# Tuning a minibinder against FAD synthase

Our target is FAD synthase from Bacillales, possibly a single domain of it: MNISKDNELALSSSVVSIGAFDGLHKGHQTLIRQMAKRARELGVPSVVYTFDPPPRAYFQNQRVLTTVQEKLTLIERLNVDYTVIANFNEHYASRPPADFITELRLLGAREIWVGSDFRFGKGKEGCVDFLSRHFHVNIHPFVTCDQGERISSTRIRKLLKNNDWLKVHQLLGRQSLETIDA

And here is our starting minibinder, 93 residues long: SAYLVDPRRLTPRELNFEGYRVLRDWLQGRTAEDEARLREVIAEQRRKVRAARRADGGDSSPAVSHMADLADAFEAVLEGEPAEDHFFVPFSD

Predicted starting complex, target first:
Amino acid sequence: MNISKDNELALSSSVVSIGAFDGLHKGHQTLIRQMAKRARELGVPSVVYTFDPPPRAYFQNQRVLTTVQEKLTLIERLNVDYTVIANFNEHYASRPPADFITELRLLGAREIWVGSDFRFGKGKEGCVDFLSRHFHVNIHPFVTCDQGERISSTRIRKLLKNNDWLKVHQLLGRQSLETIDA
Amino acid sequence: SAYLVDPRRLTPRELNFEGYRVLRDWLQGRTAEDEARLREVIAEQRRKVRAARRADGGDSSPAVSHMADLADAFEAVLEGEPAEDHFFVPFSD
């Protein structure tokens, strides 16, 4: 798997998934696997576009579930061809939305795959509408656990606070949360 | 005051960057000084947007529209809305 920074990768054609992907839980894995499957069907590279730090961690003192290295290791196991890691900081966040569109065009994005909670600028619906003017956008539904509740990084953080490790591992689809203590 | 530069001396890009920095500091400390500074940034952003729109006969560039949207987003967060609902952030929980 090839790893690039924001604005360093150029491809003639691709399928791209975009997200913070903090924790790489079952919901994230399902989205990325289906995106990678779609890329294989089209005969083009698969790309995961993610962030370091996760954007919520930038604005809030929120626990990060996975390091960048853990995230990359997990994405590699999903058979993704490329990962783009954007440095999320004041400079990145202050860019006009058109700069993000230009970056996605340089990736050769034929399709953009996002979760149904995807936000990009002001208002959830406004973000998807803006992106859809430029690209074919697939909105992936929420993935639920065996009890019918949405799998989310917010829910995993709550379970960790309550020391409910059995449930955390169930939602992650793995037995370890490789968070660096410090 | 920790804020010595008059926002009117900042370029549009510098003004947007100042807004994000001040918002982050305000979210962490919730100080009145940081809130006041962010409101100064918002006011100057809106002044620059109005001036640019008058110069272009009511039309505006993507950069001017982006500044207007940022000013609205900063104000919404100051008024209690979640930051993640208002900024250019691909978000997936």

The site has two parts. The binder's first and third helices rest on a surface formed by target Y58, F59 and residues between E90 and P97. The binder's C-terminal loop runs past the target's aromatic F51, F100 and F118, and ends in a polar pocket around target S153, T154 and R157.

Every structure here is a model, and whether binding rises, falls or holds is computed, not measured. At each step we compare a variant with the best design so far, which we call the reference.

## Step 1: N16L/F91D

N16L/F91D on the target: a predicted wash. Binder position 16 only grazes target S94, with either side chain. In the loop, binder F91 lies against target R56 and R119 and makes a backbone hydrogen bond with the latter. Aspartate gives up target R119 but forms a salt bridge with target R56, so perhaps one interaction pays for the other. The starting design remains our reference.

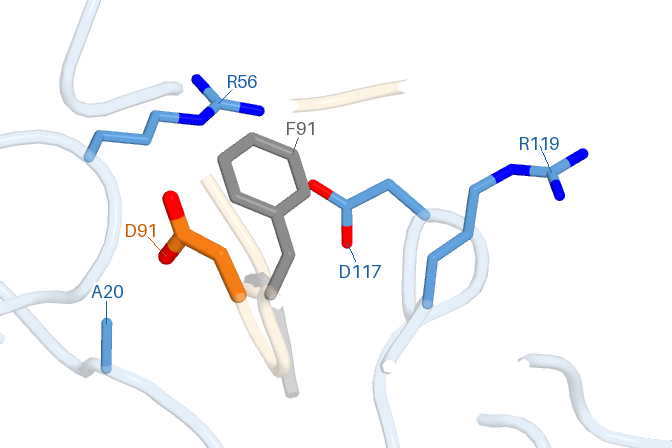
F91D beside target R56, D117 and R119, with the old side chain gray, the new one orange and target residues blue. Each close-up shows one of several predicted models, with close polar atoms joined by dashes; the description keeps to bonds found in a majority of the models.

## Step 2: D93K

All told, the D93K variant is predicted to bind more weakly. D93, the binder's last residue, forms salt bridges with target R56 and R157, and hydrogen bonds with target H25, D117, S153 and T154. With lysine we have no reliable pose, but a positive charge plausibly sits badly near two arginines. We keep aspartate.

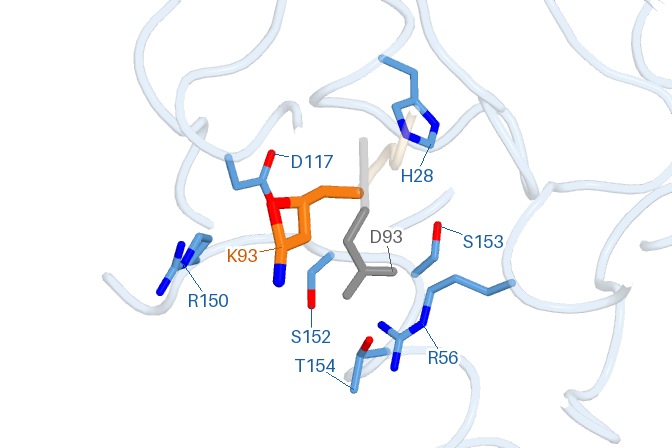
D93K with target R56, D117, S153 and T154.

## Step 3: F88G/V89A

For the F88G/V89A variant, predicted binding deteriorates. Binder V89 nestles against target P55 and the target's own F88, while binder F88 just brushes target A93, F120 and G121. The variant cannot be placed with confidence. Lost hydrophobic surface and a floppier loop are both reasonable explanations, but we cannot separate the substitutions, and neither goes forward.

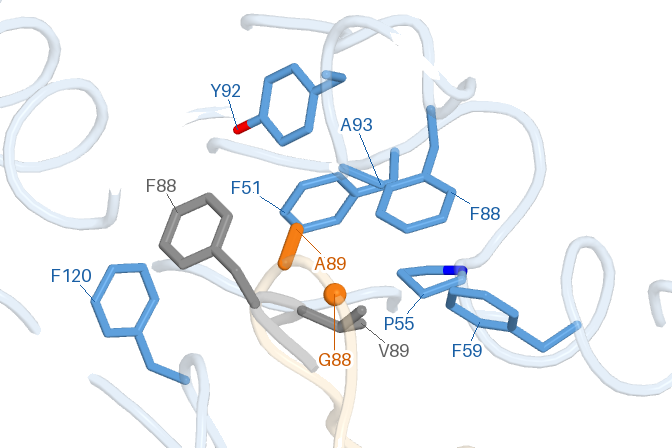
F88G/V89A with target P55, F88, A93 and F120.

## Step 4: D93T

Put simply, D93T is expected to make this binder stick less tightly. Threonine can hydrogen bond, but it cannot replace the salt bridges to target R56 and R157. Its pose is uncertain; still, the result suggests that merely removing the negative side chain is costly, even without reversing its charge. D93 stays.

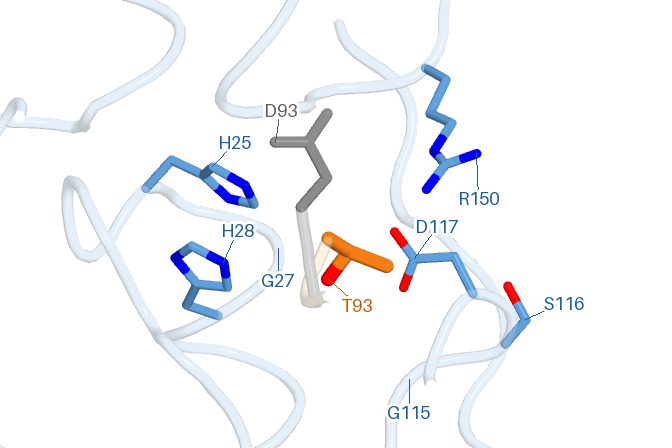
D93T with target H25, H28 and D117.

## Step 5: H66R/F87L

Under H66R/F87L, the modelled interaction is strongly favoured. On the third helix, binder H66 hydrogen bonds to the backbone of target S94 and R95 and touches target R95 through P97; arginine keeps only the P96 contact. In the loop, leucine retains binder F87's backbone bond to target G121 but loses target F59.

Those local losses hardly explain a gain. Elsewhere, though, binder R24 reaches target F59, and binder Q28 and D85 bond to the backbones of target Y58 and K122, respectively. The binder may be seating itself better overall. We cannot credit either substitution alone, and both enter the new reference.

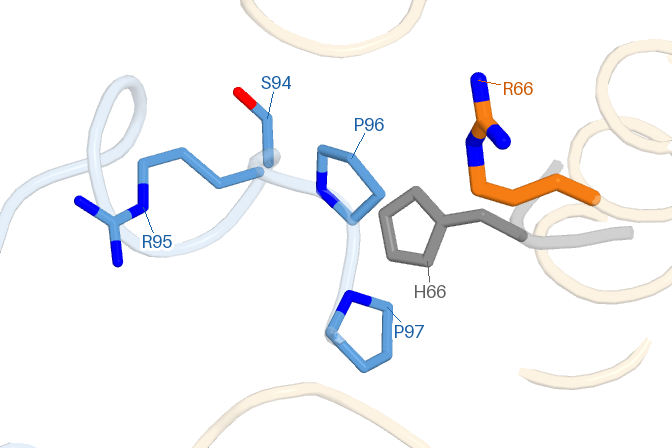
H66R with target S94, R95, P96 and P97.

## Step 6: Y20A/F91Y

Y20A/F91Y on the target: computed to be about even. On the first helix, binder Y20 touches target E90, A93 and S94 and bonds to the A93 backbone; alanine reaches only E90. Tyrosine at binder position 91 preserves the contacts with target R56 and R119. Meanwhile, binder R66 gains bonds to the backbone of target S94 and R95, which may offset the losses. The reference is unchanged.

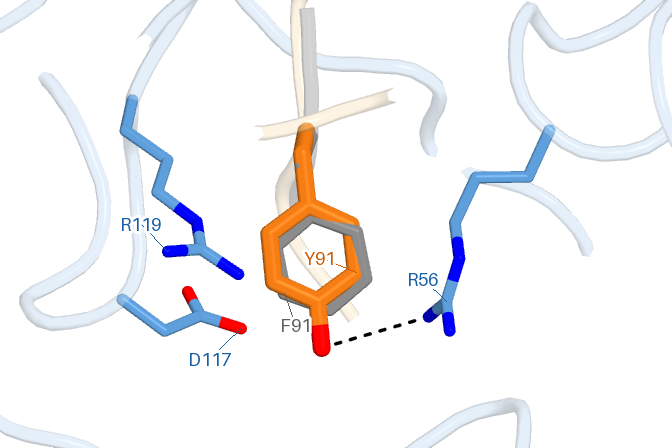
F91Y with target R56, D117 and R119.

## Step 7: P90Q

All told, the P90Q variant binds far more weakly in the prediction. In the reference, binder P90 sits against target F51, P55 and F120. Glutamine still finds neighbours, target F51, F100, F118 and F120, but it puts a polar amide among aromatic rings and frees a backbone that proline restrains. Either could hurt, and the loop also loses binder E84's salt bridge to target R56. We keep proline.

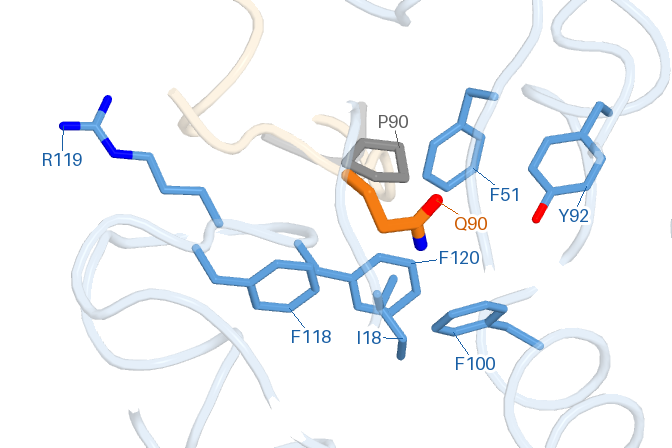
P90Q with target F51, F100, F118 and F120.

## Step 8: H86E/P90I

For H86E/P90I, predicted binding falls sharply. Binder H86 leans on target K122, and P90 occupies its aromatic niche; for the variant, we have no trustworthy pose. Isoleucine is hydrophobic, so proline's shape may matter beyond its greasiness, although the glutamate could also be responsible. We take neither.

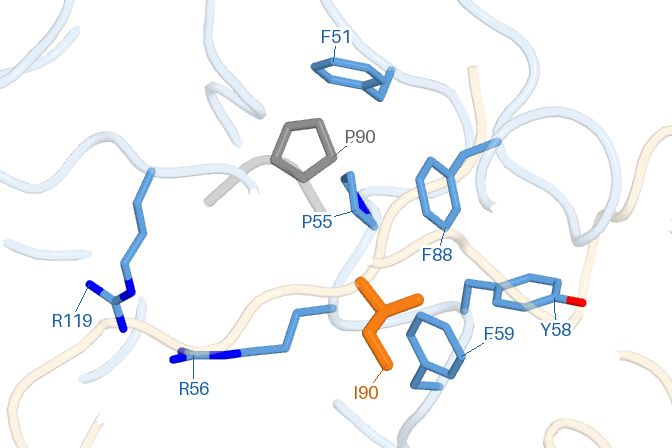
P90I, laid onto the reference's pose, with target F51, P55 and F59.

## Step 9: Y20I/F88D

Put simply, Y20I/F88D is predicted to loosen the binder's grip greatly. In the reference, binder Y20 lies along target E90, A93 and S94, and binder F88 now sits among target Y92, F100 and F120. The new contacts are uncertain. Burying a carboxylate among those rings should be expensive, but this pair alone cannot assign the blame. The reference stands.

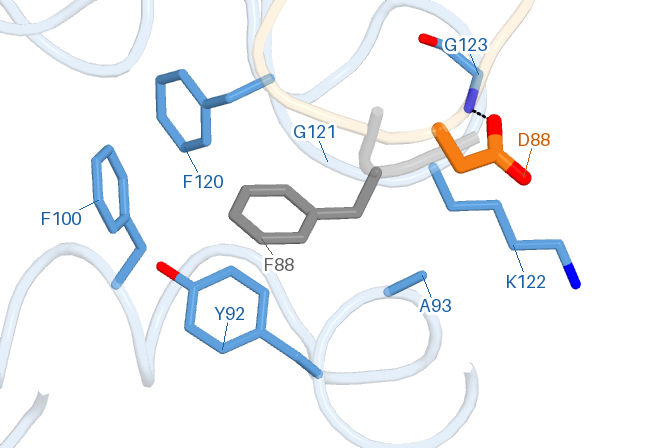
F88D with target Y92, F100 and F120.

## Step 10: R24L/D93H

Under R24L/D93H, the computed interaction is heavily disfavoured. Binder R24 hydrogen bonds to target Y58 and rests against it and target F59, while binder D93 pairs with target R157. Leucine cannot make that side-chain bond, and histidine has no negative charge. Without a dependable pose this is inference, though it agrees with the other replacements of D93. Both substitutions are dropped.

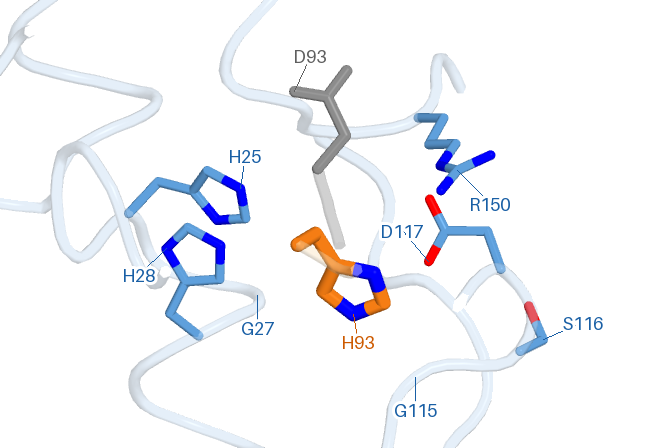
D93H with target H25, H28 and D117.

## Step 11: R24P/F88Y

R24P/F88Y on the target: a large predicted impairment. Proline may distort the first helix just where binder R24 meets target Y58 and F59. Tyrosine adds a hydroxyl to a ring lodged among target Y92, F100 and F120. The variant's placement is too uncertain to distinguish these possibilities, and we stay with the reference.

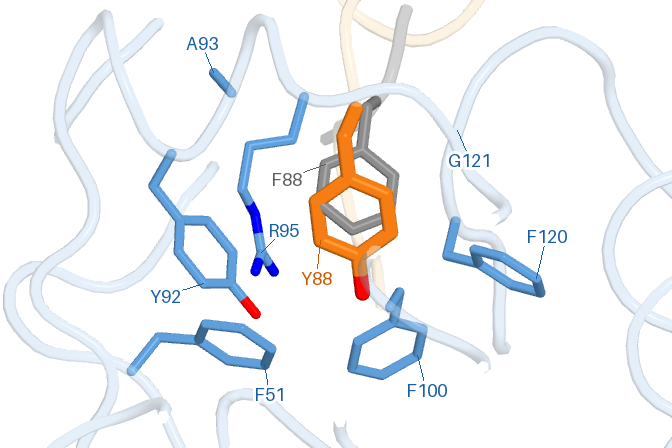
F88Y with target Y92, F100 and F120.

## Step 12: Y20I

All told, the Y20I variant is predicted to bind much more strongly. Isoleucine gives up tyrosine's hydrogen bond and its contact with target S94, keeps touching target E90 and A93, and adds target Y58 and F59. A compact, branched hydrophobe seems to suit this patch. Binder Q28 also reaches target Q60, and binder R66 bonds to the backbone of target A93 and S94.

This becomes the reference. It also points to F88D as the likely trouble in step 9, where a helpful substitution was hidden by its partner.

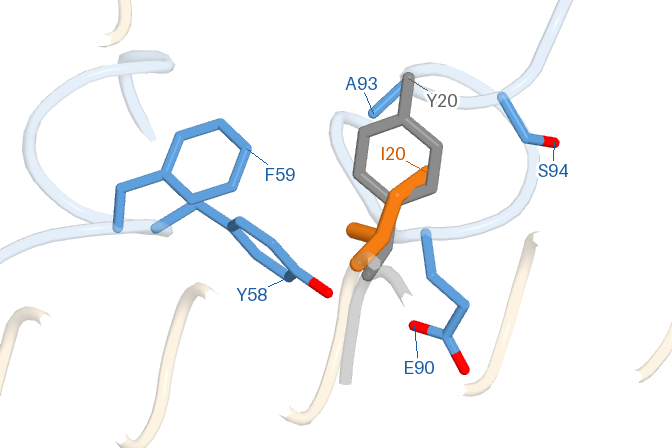
Y20I with target Y58, F59, E90 and A93.

## Step 13: F88W

For the F88W variant, modelled binding improves. Binder F88 at this point contacts target P97, F120 and G121. Tryptophan holds on to these and extends to target K122 and F130, so the larger ring probably fills the space more completely. Binder S92 also gains a backbone hydrogen bond to target R56. We carry W88 into the reference.

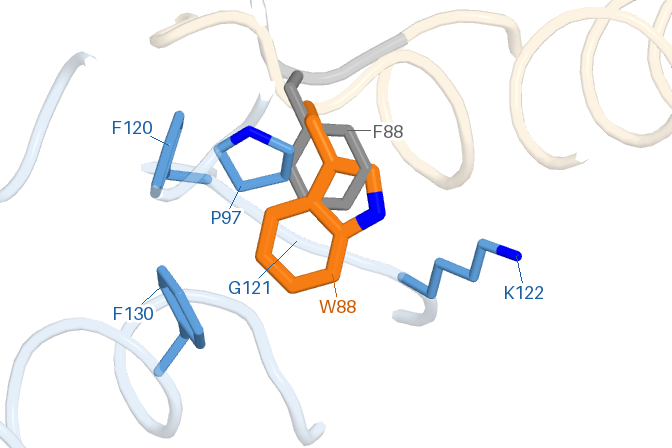
F88W with target P97, F120, K122 and F130.

## Step 14: F17V/W88D

Put simply, F17V/W88D is expected to make the binder stick far less tightly. Two aromatic side chains go at once: binder F17, which covers target E90, H91 and S94, and binder W88, beside target F120 and F130. No clear pose emerges. Aspartate at position 88 is again a suspect, but valine's share is unknown. Neither is kept.

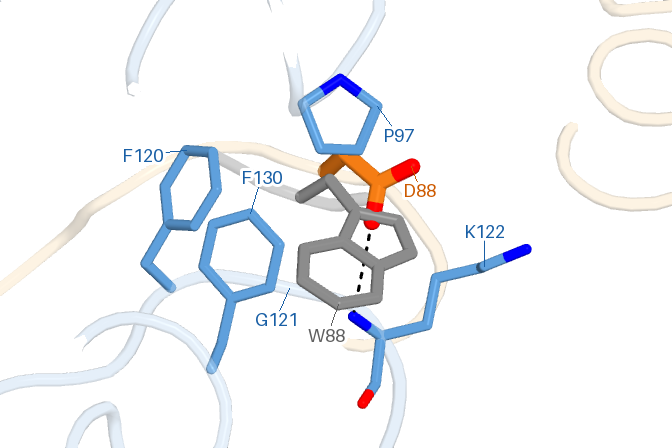
W88D with target P97, F120 and F130.

## Step 15: S92D

Under S92D, the predicted interaction is essentially unaffected. Binder S92 hydrogen bonds with target A20 and R56 and touches target F118. Aspartate instead lies against target G19 and A20, bonding to the backbone of target A20 and F21. Next door, binder D93 gains a bond to target S153 but loses its bond to target H28 and its salt bridge with target R56. The exchanges appear to cancel, and serine stays.

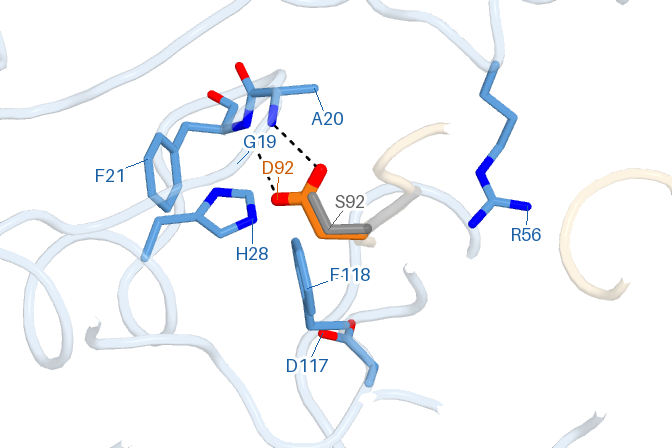
S92D with target G19, A20, F21 and R56.

## The design with Y20I/H66R/F87L/F88W

Our best design carries these four substitutions and is predicted to bind far better than the start: SAYLVDPRRLTPRELNFEGIRVLRDWLQGRTAEDEARLREVIAEQRRKVRAARRADGGDSSPAVSRMADLADAFEAVLEGEPAEDHLWVPFSD

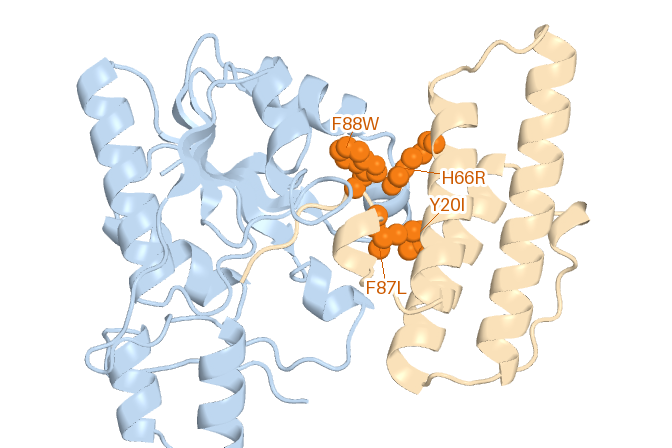
The whole complex, with the target pale blue, the binder pale orange and the Y20I/H66R/F87L/F88W side chains as orange spheres.

So what does this target want? Along the binder's helices, the predictions favour a branched hydrophobe at position 20, against target Y58 and F59, with binder F17, R24 and L27 also lining the interface. Binder R66, by the backbone of target A93 to R95, and binder L87, by target F59, are supported only as a pair.

In the binder's loop, they favour a large aromatic at 88, preferably tryptophan; proline at 90, among the target's phenylalanines; and aspartate at 93, facing target R56 and R157. Binder V89 adds hydrophobic contact, while positions 91 and 92 appear more tolerant.

They argue against giving up that terminal aspartate, replacing P90, or trimming positions 88 and 89 together. On the evidence of paired substitutions, they also caution against a negative charge at 88 and a proline within the first helix.